The target is the TGS domain of cytoplasmic threonine–tRNA ligase from Saccharomyces cerevisiae.

Target sequence: SMPRVPLKIVLKDGAVKEATSWETTPMDIAKGISKSLADRLCISKVNGQLWDLDRPFEGEANEEIKL

Starting minibinder sequence: SEEEEEEEKMKKVFEEKLIKLSELINEFLEKYGGEETEEAEEELRIILRSSLRNIMRLGKKFPKFAAEVIRLLKQKFAKNPQVSRTINKVLAQL

Predicted complex (target, then binder):
């Protein structure tokens, strides 16, 4: 199985959220921001790549997420 | 009433999901020009799986709105076999 390591997720506005690789999902981040955001999202982009909202981050530290 | 206000608010959320998902599919079609490569098929699956799963999840409390979004989505892309096939395949797996 894949190792769980700390990640820093950099949002479009520059805000930094903490996450865990292979565990935290973009939907988890959205829910931590607001229910309204979580309800409105359909998909995310992780480092410019379309990314399922329920797919855990797989990258290394300091990955950037654009919602 | 409060129930009517919440229902009207959620109706708009589902309408926004239809609009956004339609935009994502149209952007996909523009990007790949109708090609059915593995890359194109995978991208379409990602768009639809994420979006439809989230529509169905939110639709557990509002099944009529979710059903209407799915009906309109199927209607909108009925003449595109790639999109229609993938919508049906993803829905069957949810």
């Amino acid at each position: 199985s894949m190792p769980r390591v700390p990640l820093k997720i950099v949002l479009k506005d520059g805000a930094v959220k903490e996450a865990t690789s292979w565990e935290t999902t973009p939907m988890d981040i959205a829910k931590g921001i607001s229910k309204s955001l979580a309800d409105r999202l359909c998909i995310s982009k992780v480092n410019g790549q379309l990314w399922d909202l329920d797919r855990p981050f797989e990258g290394e530290a300091n990955e950037e997420i654009k919602l | 009433s409060e129930e009517e206000e919440e229902e009207e608010k959620m109706k708009k959320v589902f309408e926004e999901k239809l609009i956004k998902l339609s935009e994502l599919i149209n952007e996909f079609l523009e990007k790949y020009g109708g090609e059915e490569t593995e890359e194109a098929e995978e991208e379409l699956r990602i768009i639809l799986r994420s979006s439809l799963r989230n529509i169905m999840r939110l639709g557990k409390k509002f099944p009529k709105f979710a059903a209407e979004v799915i009906r309109l989505l199927k209607q909108k892309f009925a003449k595109n076999p790639q999109v229609s096939r993938t919508i049906n395949k993803v829905l069957a797996q949810l």

All structures and binding outcomes described here are computational predictions, and none has been measured experimentally.

The first step, Lys9Tyr, ranks better than the starting design. Lys9, in helix 1 of the binder, has no lasting contact with the target, whereas the tyrosine forms a hydrogen bond to target Asp39. A rigid ring may hold its hydroxyl near this acidic residue more reliably than a flexible lysine holds its amine. The Tyr9 design becomes the current lead.

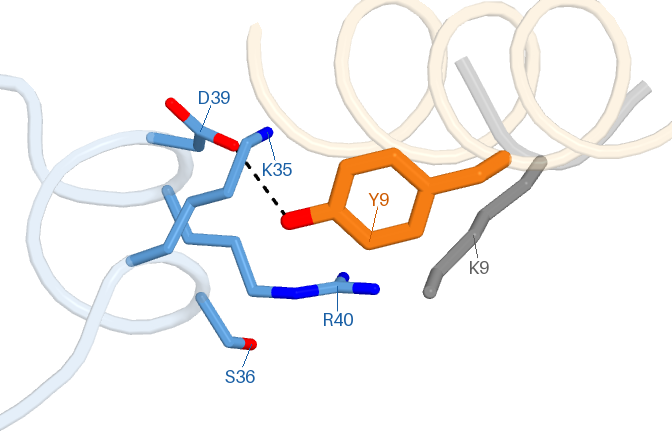
Lys9Tyr beside target Ser36, Asp39 and Arg40, with the old side chain in gray, the new one in orange and target residues in blue. Throughout, dashed lines are the polar contacts of just the one model drawn; the text goes by what most predictions agree on, which may be fewer bonds.

Val13Asn+Asn54Val comes next, and its predicted effect is strongly negative. In helix 1, Val13 rests against target Asp39, which the asparagine only grazes. In helix 2, Asn54 sits loosely among target Met27, Leu41, Leu53 and Asp54, and valine is no more closely engaged. Although some contacts form elsewhere, the losses include the hydrogen bond from binder Tyr9 to target Asp39 and the salt bridge from binder Glu16 to target Arg40. Asparagine may loosen the packing of helix 1, and valine offers no polar group at position 54, but their separate costs are unknown. Neither mutation is kept.

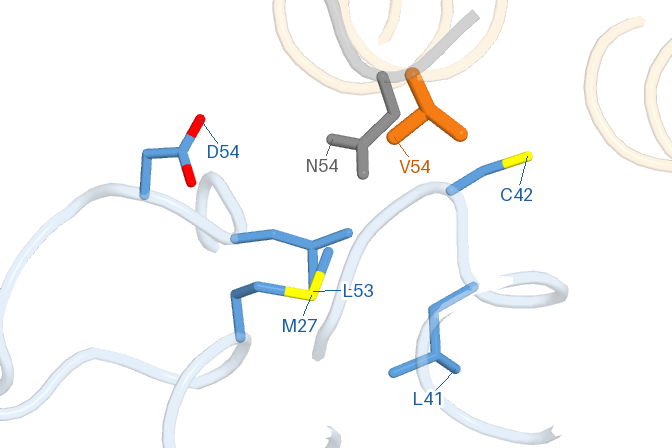
Asn54Val with target Met27, Leu41, Cys42, Leu53 and Asp54.

Lys20Gln, in helix 1, leaves the ranking essentially unchanged. Both side chains lie against target Cys42, and the glutamine adds a hydrogen bond to the backbone of target Arg40. A new polar contact need not bring a net gain, since both partners must give up interactions with water to form it. The current lead retains Lys20.

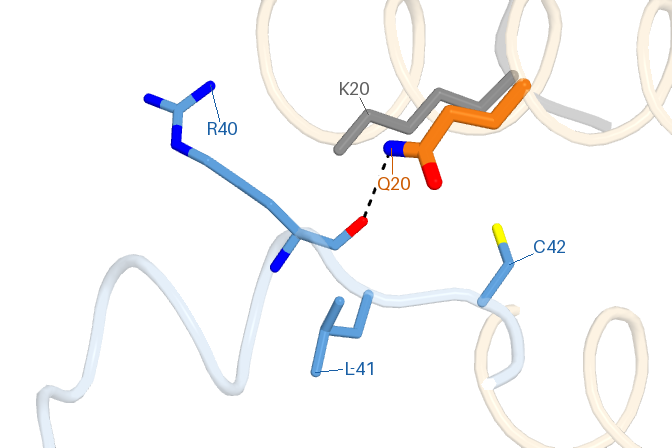
Lys20Gln next to target Arg40, Leu41 and Cys42.

With Asn54His, the predicted effect is positive. Where the asparagine makes only glancing contacts, histidine fits against target Met27 and Asp39 and forms hydrogen bonds to the backbone of target Ala38 and Leu41. Binder Tyr9 also settles against target Asp39, while binder Lys17 loses its packing with target Cys42. The imidazole ring probably suits this site because it combines a flat surface for packing with nitrogens that can reach the exposed backbone. His54 joins Tyr9 in the current lead.

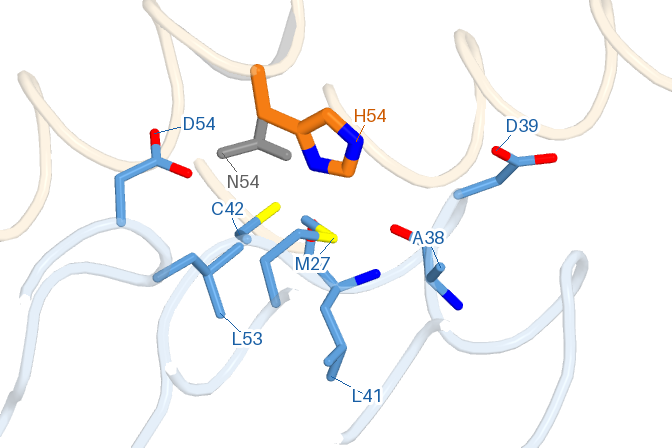
Asn54His among target Met27, Ala38, Asp39, Leu41 and Leu53.

The double mutation Lys17Leu+Ser51Ala ranks slightly better. In helix 1, Lys17 donates hydrogen bonds to the backbone of target Asp39, Arg40 and Leu41, and leucine trades these for packing against Arg40. In helix 2, alanine preserves the contact of Ser51 with target Cys42 and adds a hydrogen bond between their backbones. Binder Leu24 now also reaches Cys42, and binder His54 switches a backbone partner from target Leu41 to Asp39. Both new residues favor helices and may permit a closer fit, but this step cannot divide the small gain between them. Both are carried forward.

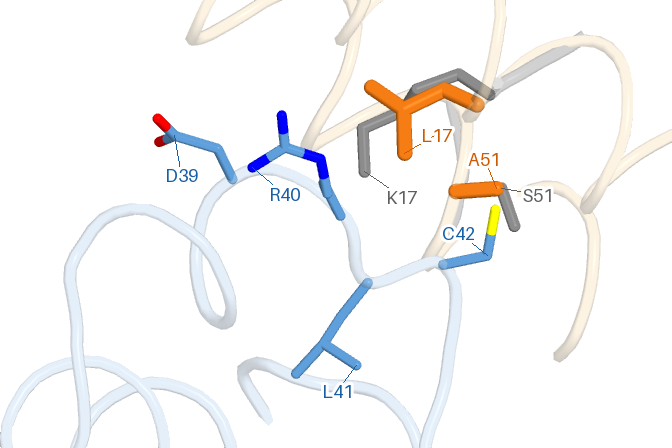
Lys17Leu+Ser51Ala alongside target Asp39, Arg40, Leu41 and Cys42.

Ile46Val+Thr86Val has a neutral predicted effect. Ile46, in helix 2, only skims target Ile43, Leu50 and Asp52, and the shorter valine remains in faint contact with Ile43 and Asp52. Position 86, in helix 4, has no persistent target partner as either threonine or valine. Both positions appear peripheral to the interface, and the current lead stays as it is.

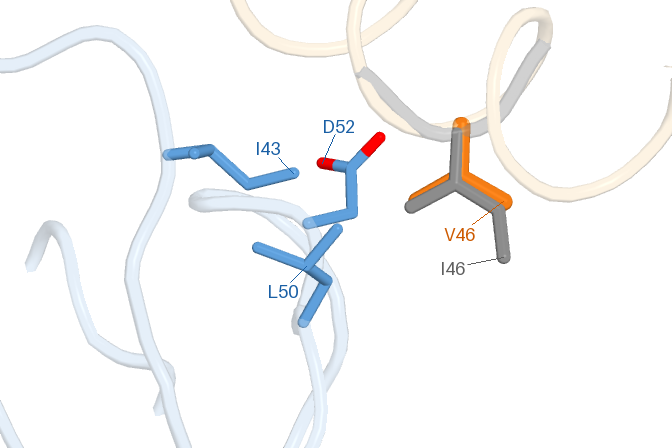
Ile46Val near target Ile43, Leu50 and Asp52.

The reversion Leu17Lys ranks about level with the current lead. Leucine's packing against target Arg40 gives way to the earlier hydrogen bonds with the backbone of target Asp39, Arg40 and Leu41, plus contact with Cys42. Meanwhile, binder Val13 loses its packing and binder Lys20 its hydrogen bond, both with target Arg40. The two arrangements seem to be of similar worth, which suggests that leucine is dispensable when the binder has Ala51. Leu17 nevertheless remains, as the reversion brings no gain.

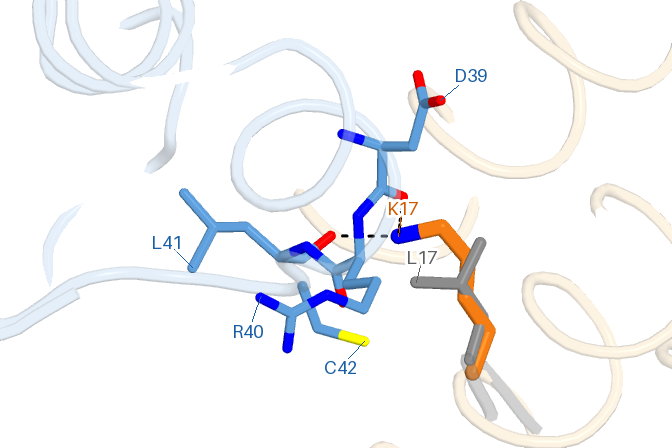
Leu17Lys with the target segment from Asp39 to Cys42.

Ser50Tyr+His54Trp, which enlarges residues one turn apart in helix 2, ranks far worse. Ser50 forms hydrogen bonds to the backbone of target Cys42 and Leu53; tyrosine loses these and spreads over target Ile43, Leu50, Trp51 and Asp52. Tryptophan still meets target Met27, but exchanges the histidine's hydrogen bonds to the backbone of target Ala38 and Asp39 for a bond to that of Leu41. Binder Val13 and Lys20 also lose contacts with target Arg40. The larger rings probably disturb a close polar fit that added packing cannot replace, although the cost cannot be assigned to either alone. The pair is discarded.

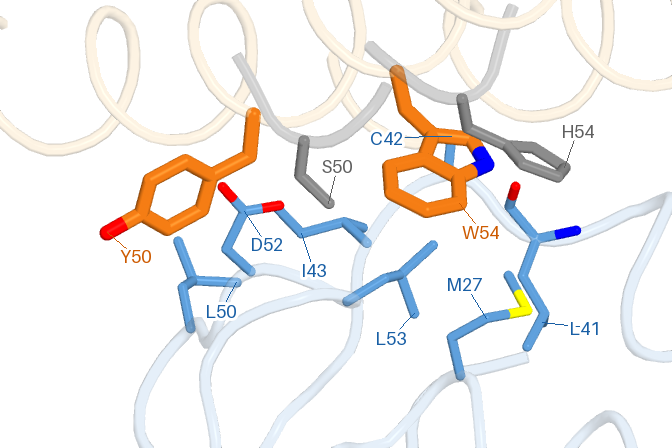
Ser50Tyr+His54Trp with target Met27, Leu41, Cys42, Ile43, Leu50, Asp52 and Leu53.

Tyr9Leu makes no appreciable difference to the ranking. The tyrosine's hydrogen bond and packing with target Asp39 disappear, and leucine merely brushes target Arg40. Given the earlier benefit of tyrosine, the local contacts do not explain this result. New packing of binder Leu17 with target Leu41 and of binder Leu24 with target Lys66 may compensate, or an interface containing His54 may depend less on position 9. Tyr9 is retained.

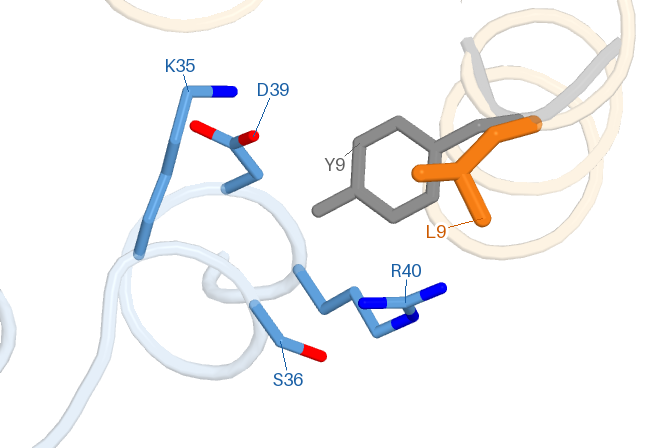
Tyr9Leu beside target Lys35, Ser36, Asp39 and Arg40.

For Ala51Ile+His54Tyr, the predicted effect is large and negative. In the current lead, Ala51 lies backbone to backbone with target Cys42, and His54 is lodged against target Met27, Asp39 and Leu53. The mutant cannot be placed reliably on the target, so its contacts are unknown. Crowding is a plausible cause, since both mutations add bulk where helix 2 approaches the target closely. Neither is adopted.

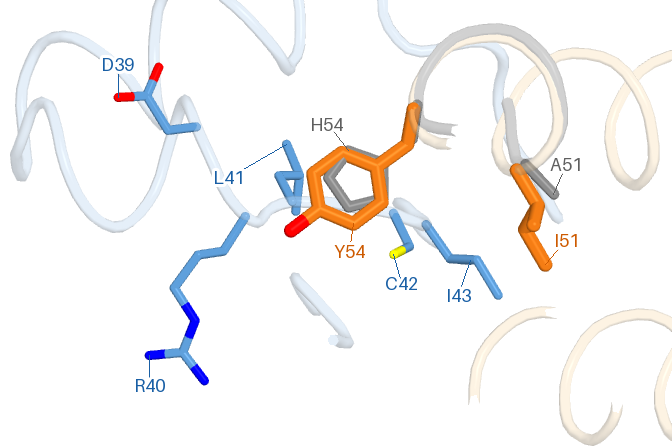
Ala51Ile+His54Tyr, with the old binder superimposed on the new pose and target Asp39 through Ile43 drawn.

His54Tyr alone also ranks far worse than the current lead. The binding geometry is again too uncertain to show what replaces the histidine's packing and its hydrogen bonds to the target backbone. This mutation is therefore sufficient for a large predicted loss, and the effect of Ala51Ile remains unresolved. An aromatic ring is evidently not enough at position 54: tyrosine is longer than histidine and probably cannot bring its hydroxyl to the same partners. The current lead keeps His54.

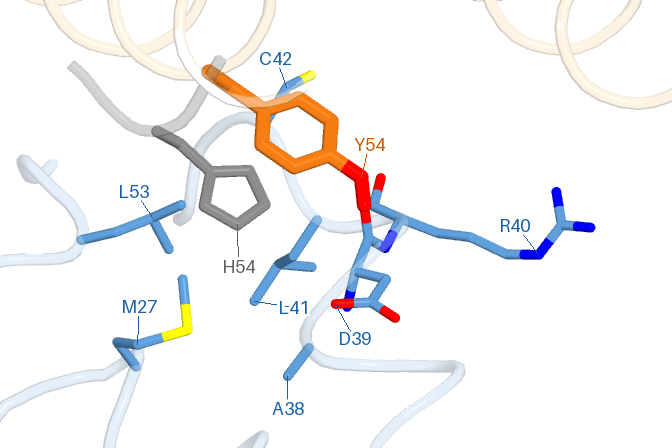
His54Tyr with target Met27, Ala38, Asp39, Leu41 and Leu53.

The ranking holds steady after Glu41Val. This binder position lies in helix 2, but neither glutamate nor valine engages the target consistently. Some packing appears elsewhere, including binder Ile46 with target Leu50 and binder Ile47 with target Ile43, without a predicted benefit. The mutation is not carried forward.

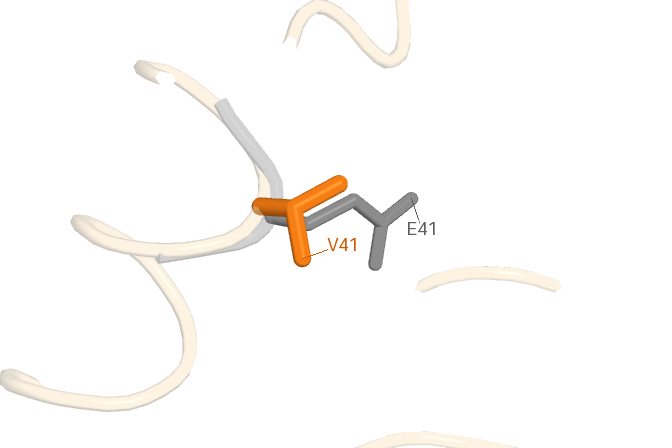
Glu41Val on the binder, with no target residue near enough to be drawn.

Arg53Thr, also in helix 2, ranks on a par with the current lead. The arginine forms salt bridges with target Asp52 and Asp54, whereas threonine hardly reaches Asp54. The contacts alone would suggest a loss. One possible explanation is that salt bridges exposed to water contribute little net energy, even where the charges match well. Arg53 stays in the binder.

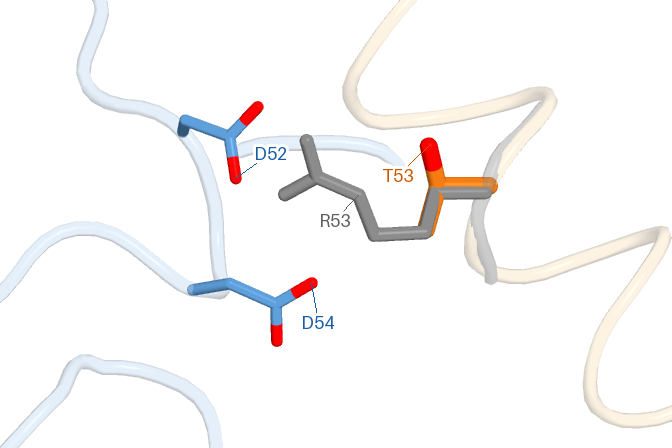
Arg53Thr opposite target Asp52 and Asp54.

The predicted effect of Ile46Thr+Ala51Ser is negligible. Like the isoleucine it replaces, Thr46 makes only marginal contact with target Ile43, Leu50 and Asp52. Ser51 still sits against target Cys42, although the hydrogen bond between their backbones is absent. Position 46 thus appears tolerant, and position 51 seems to accept either small residue. Because neither half of Lys17Leu+Ser51Ala shows a clear cost when reverted, that slight gain cannot be credited to one of them. The current lead is unchanged.

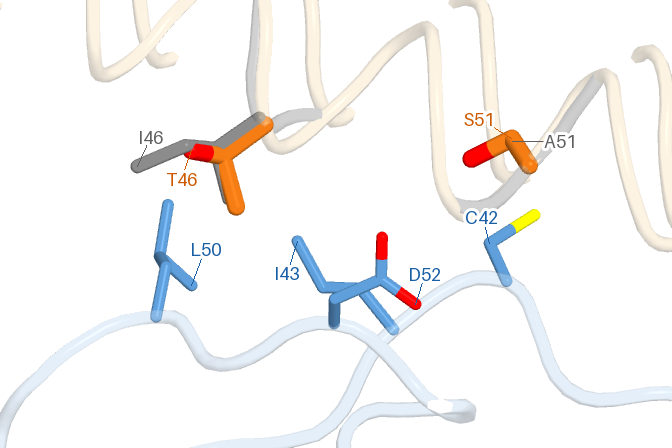
Ile46Thr+Ala51Ser near target Cys42, Ile43, Leu50 and Asp52.

The best design overall carries Lys9Tyr+Lys17Leu+Ser51Ala+Asn54His. It ranks far better than the starting design, and its interface is predicted with confidence.

Final sequence: SEEEEEEEYMKKVFEELLIKLSELINEFLEKYGGEETEEAEEELRIILRSALRHIMRLGKKFPKFAAEVIRLLKQKFAKNPQVSRTINKVLAQL

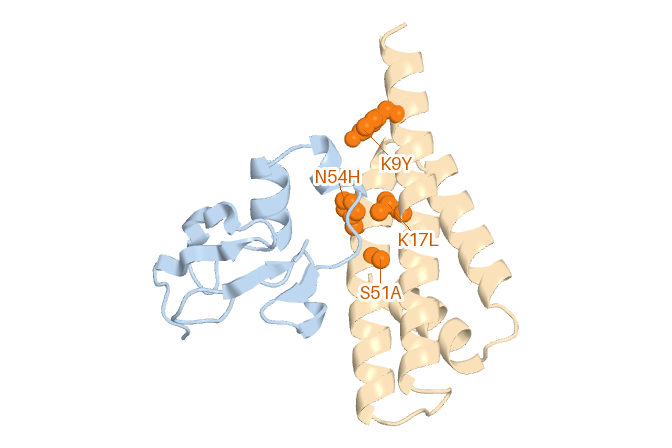
The whole final complex, with the target in pale blue, the binder in pale orange and the side chains introduced by Lys9Tyr+Lys17Leu+Ser51Ala+Asn54His as orange spheres.

Taken together, the predictions favor a binder that lies close to the target's exposed backbone from Ala38 to Cys42 and supplies it with hydrogen bonds. The clearest preference is for histidine at binder position 54, where it packs with target Met27, Asp39 and Leu53 and bonds to the backbone of Ala38 and Asp39. Nearby in helix 2, the favored designs have small residues: serine at position 50, bridging the backbone of target Cys42 and Leu53, and alanine or serine at position 51. Binder Glu43 and Ile47 cover target Leu50, and binder Arg57 pairs with target Asp54, although no step tests these positions. The salt bridges of binder Arg53 appear dispensable.

Along helix 1, the predictions favor tyrosine over lysine at position 9, facing target Asp39, though leucine does about as well in the later design. Binder Val13 and Glu16 engage the target's Asp39 and Arg40 patch, and binder Leu24 covers target Cys42 and Ile43. Position 17 accepts leucine or lysine, and position 20 lysine or glutamine, while the mutations tried at binder positions 41, 46 and 86 offer no predicted gain. The changes to avoid are tyrosine at position 54, large aromatic residues at positions 50 and 54 together, and the combination of asparagine at 13 with valine at 54.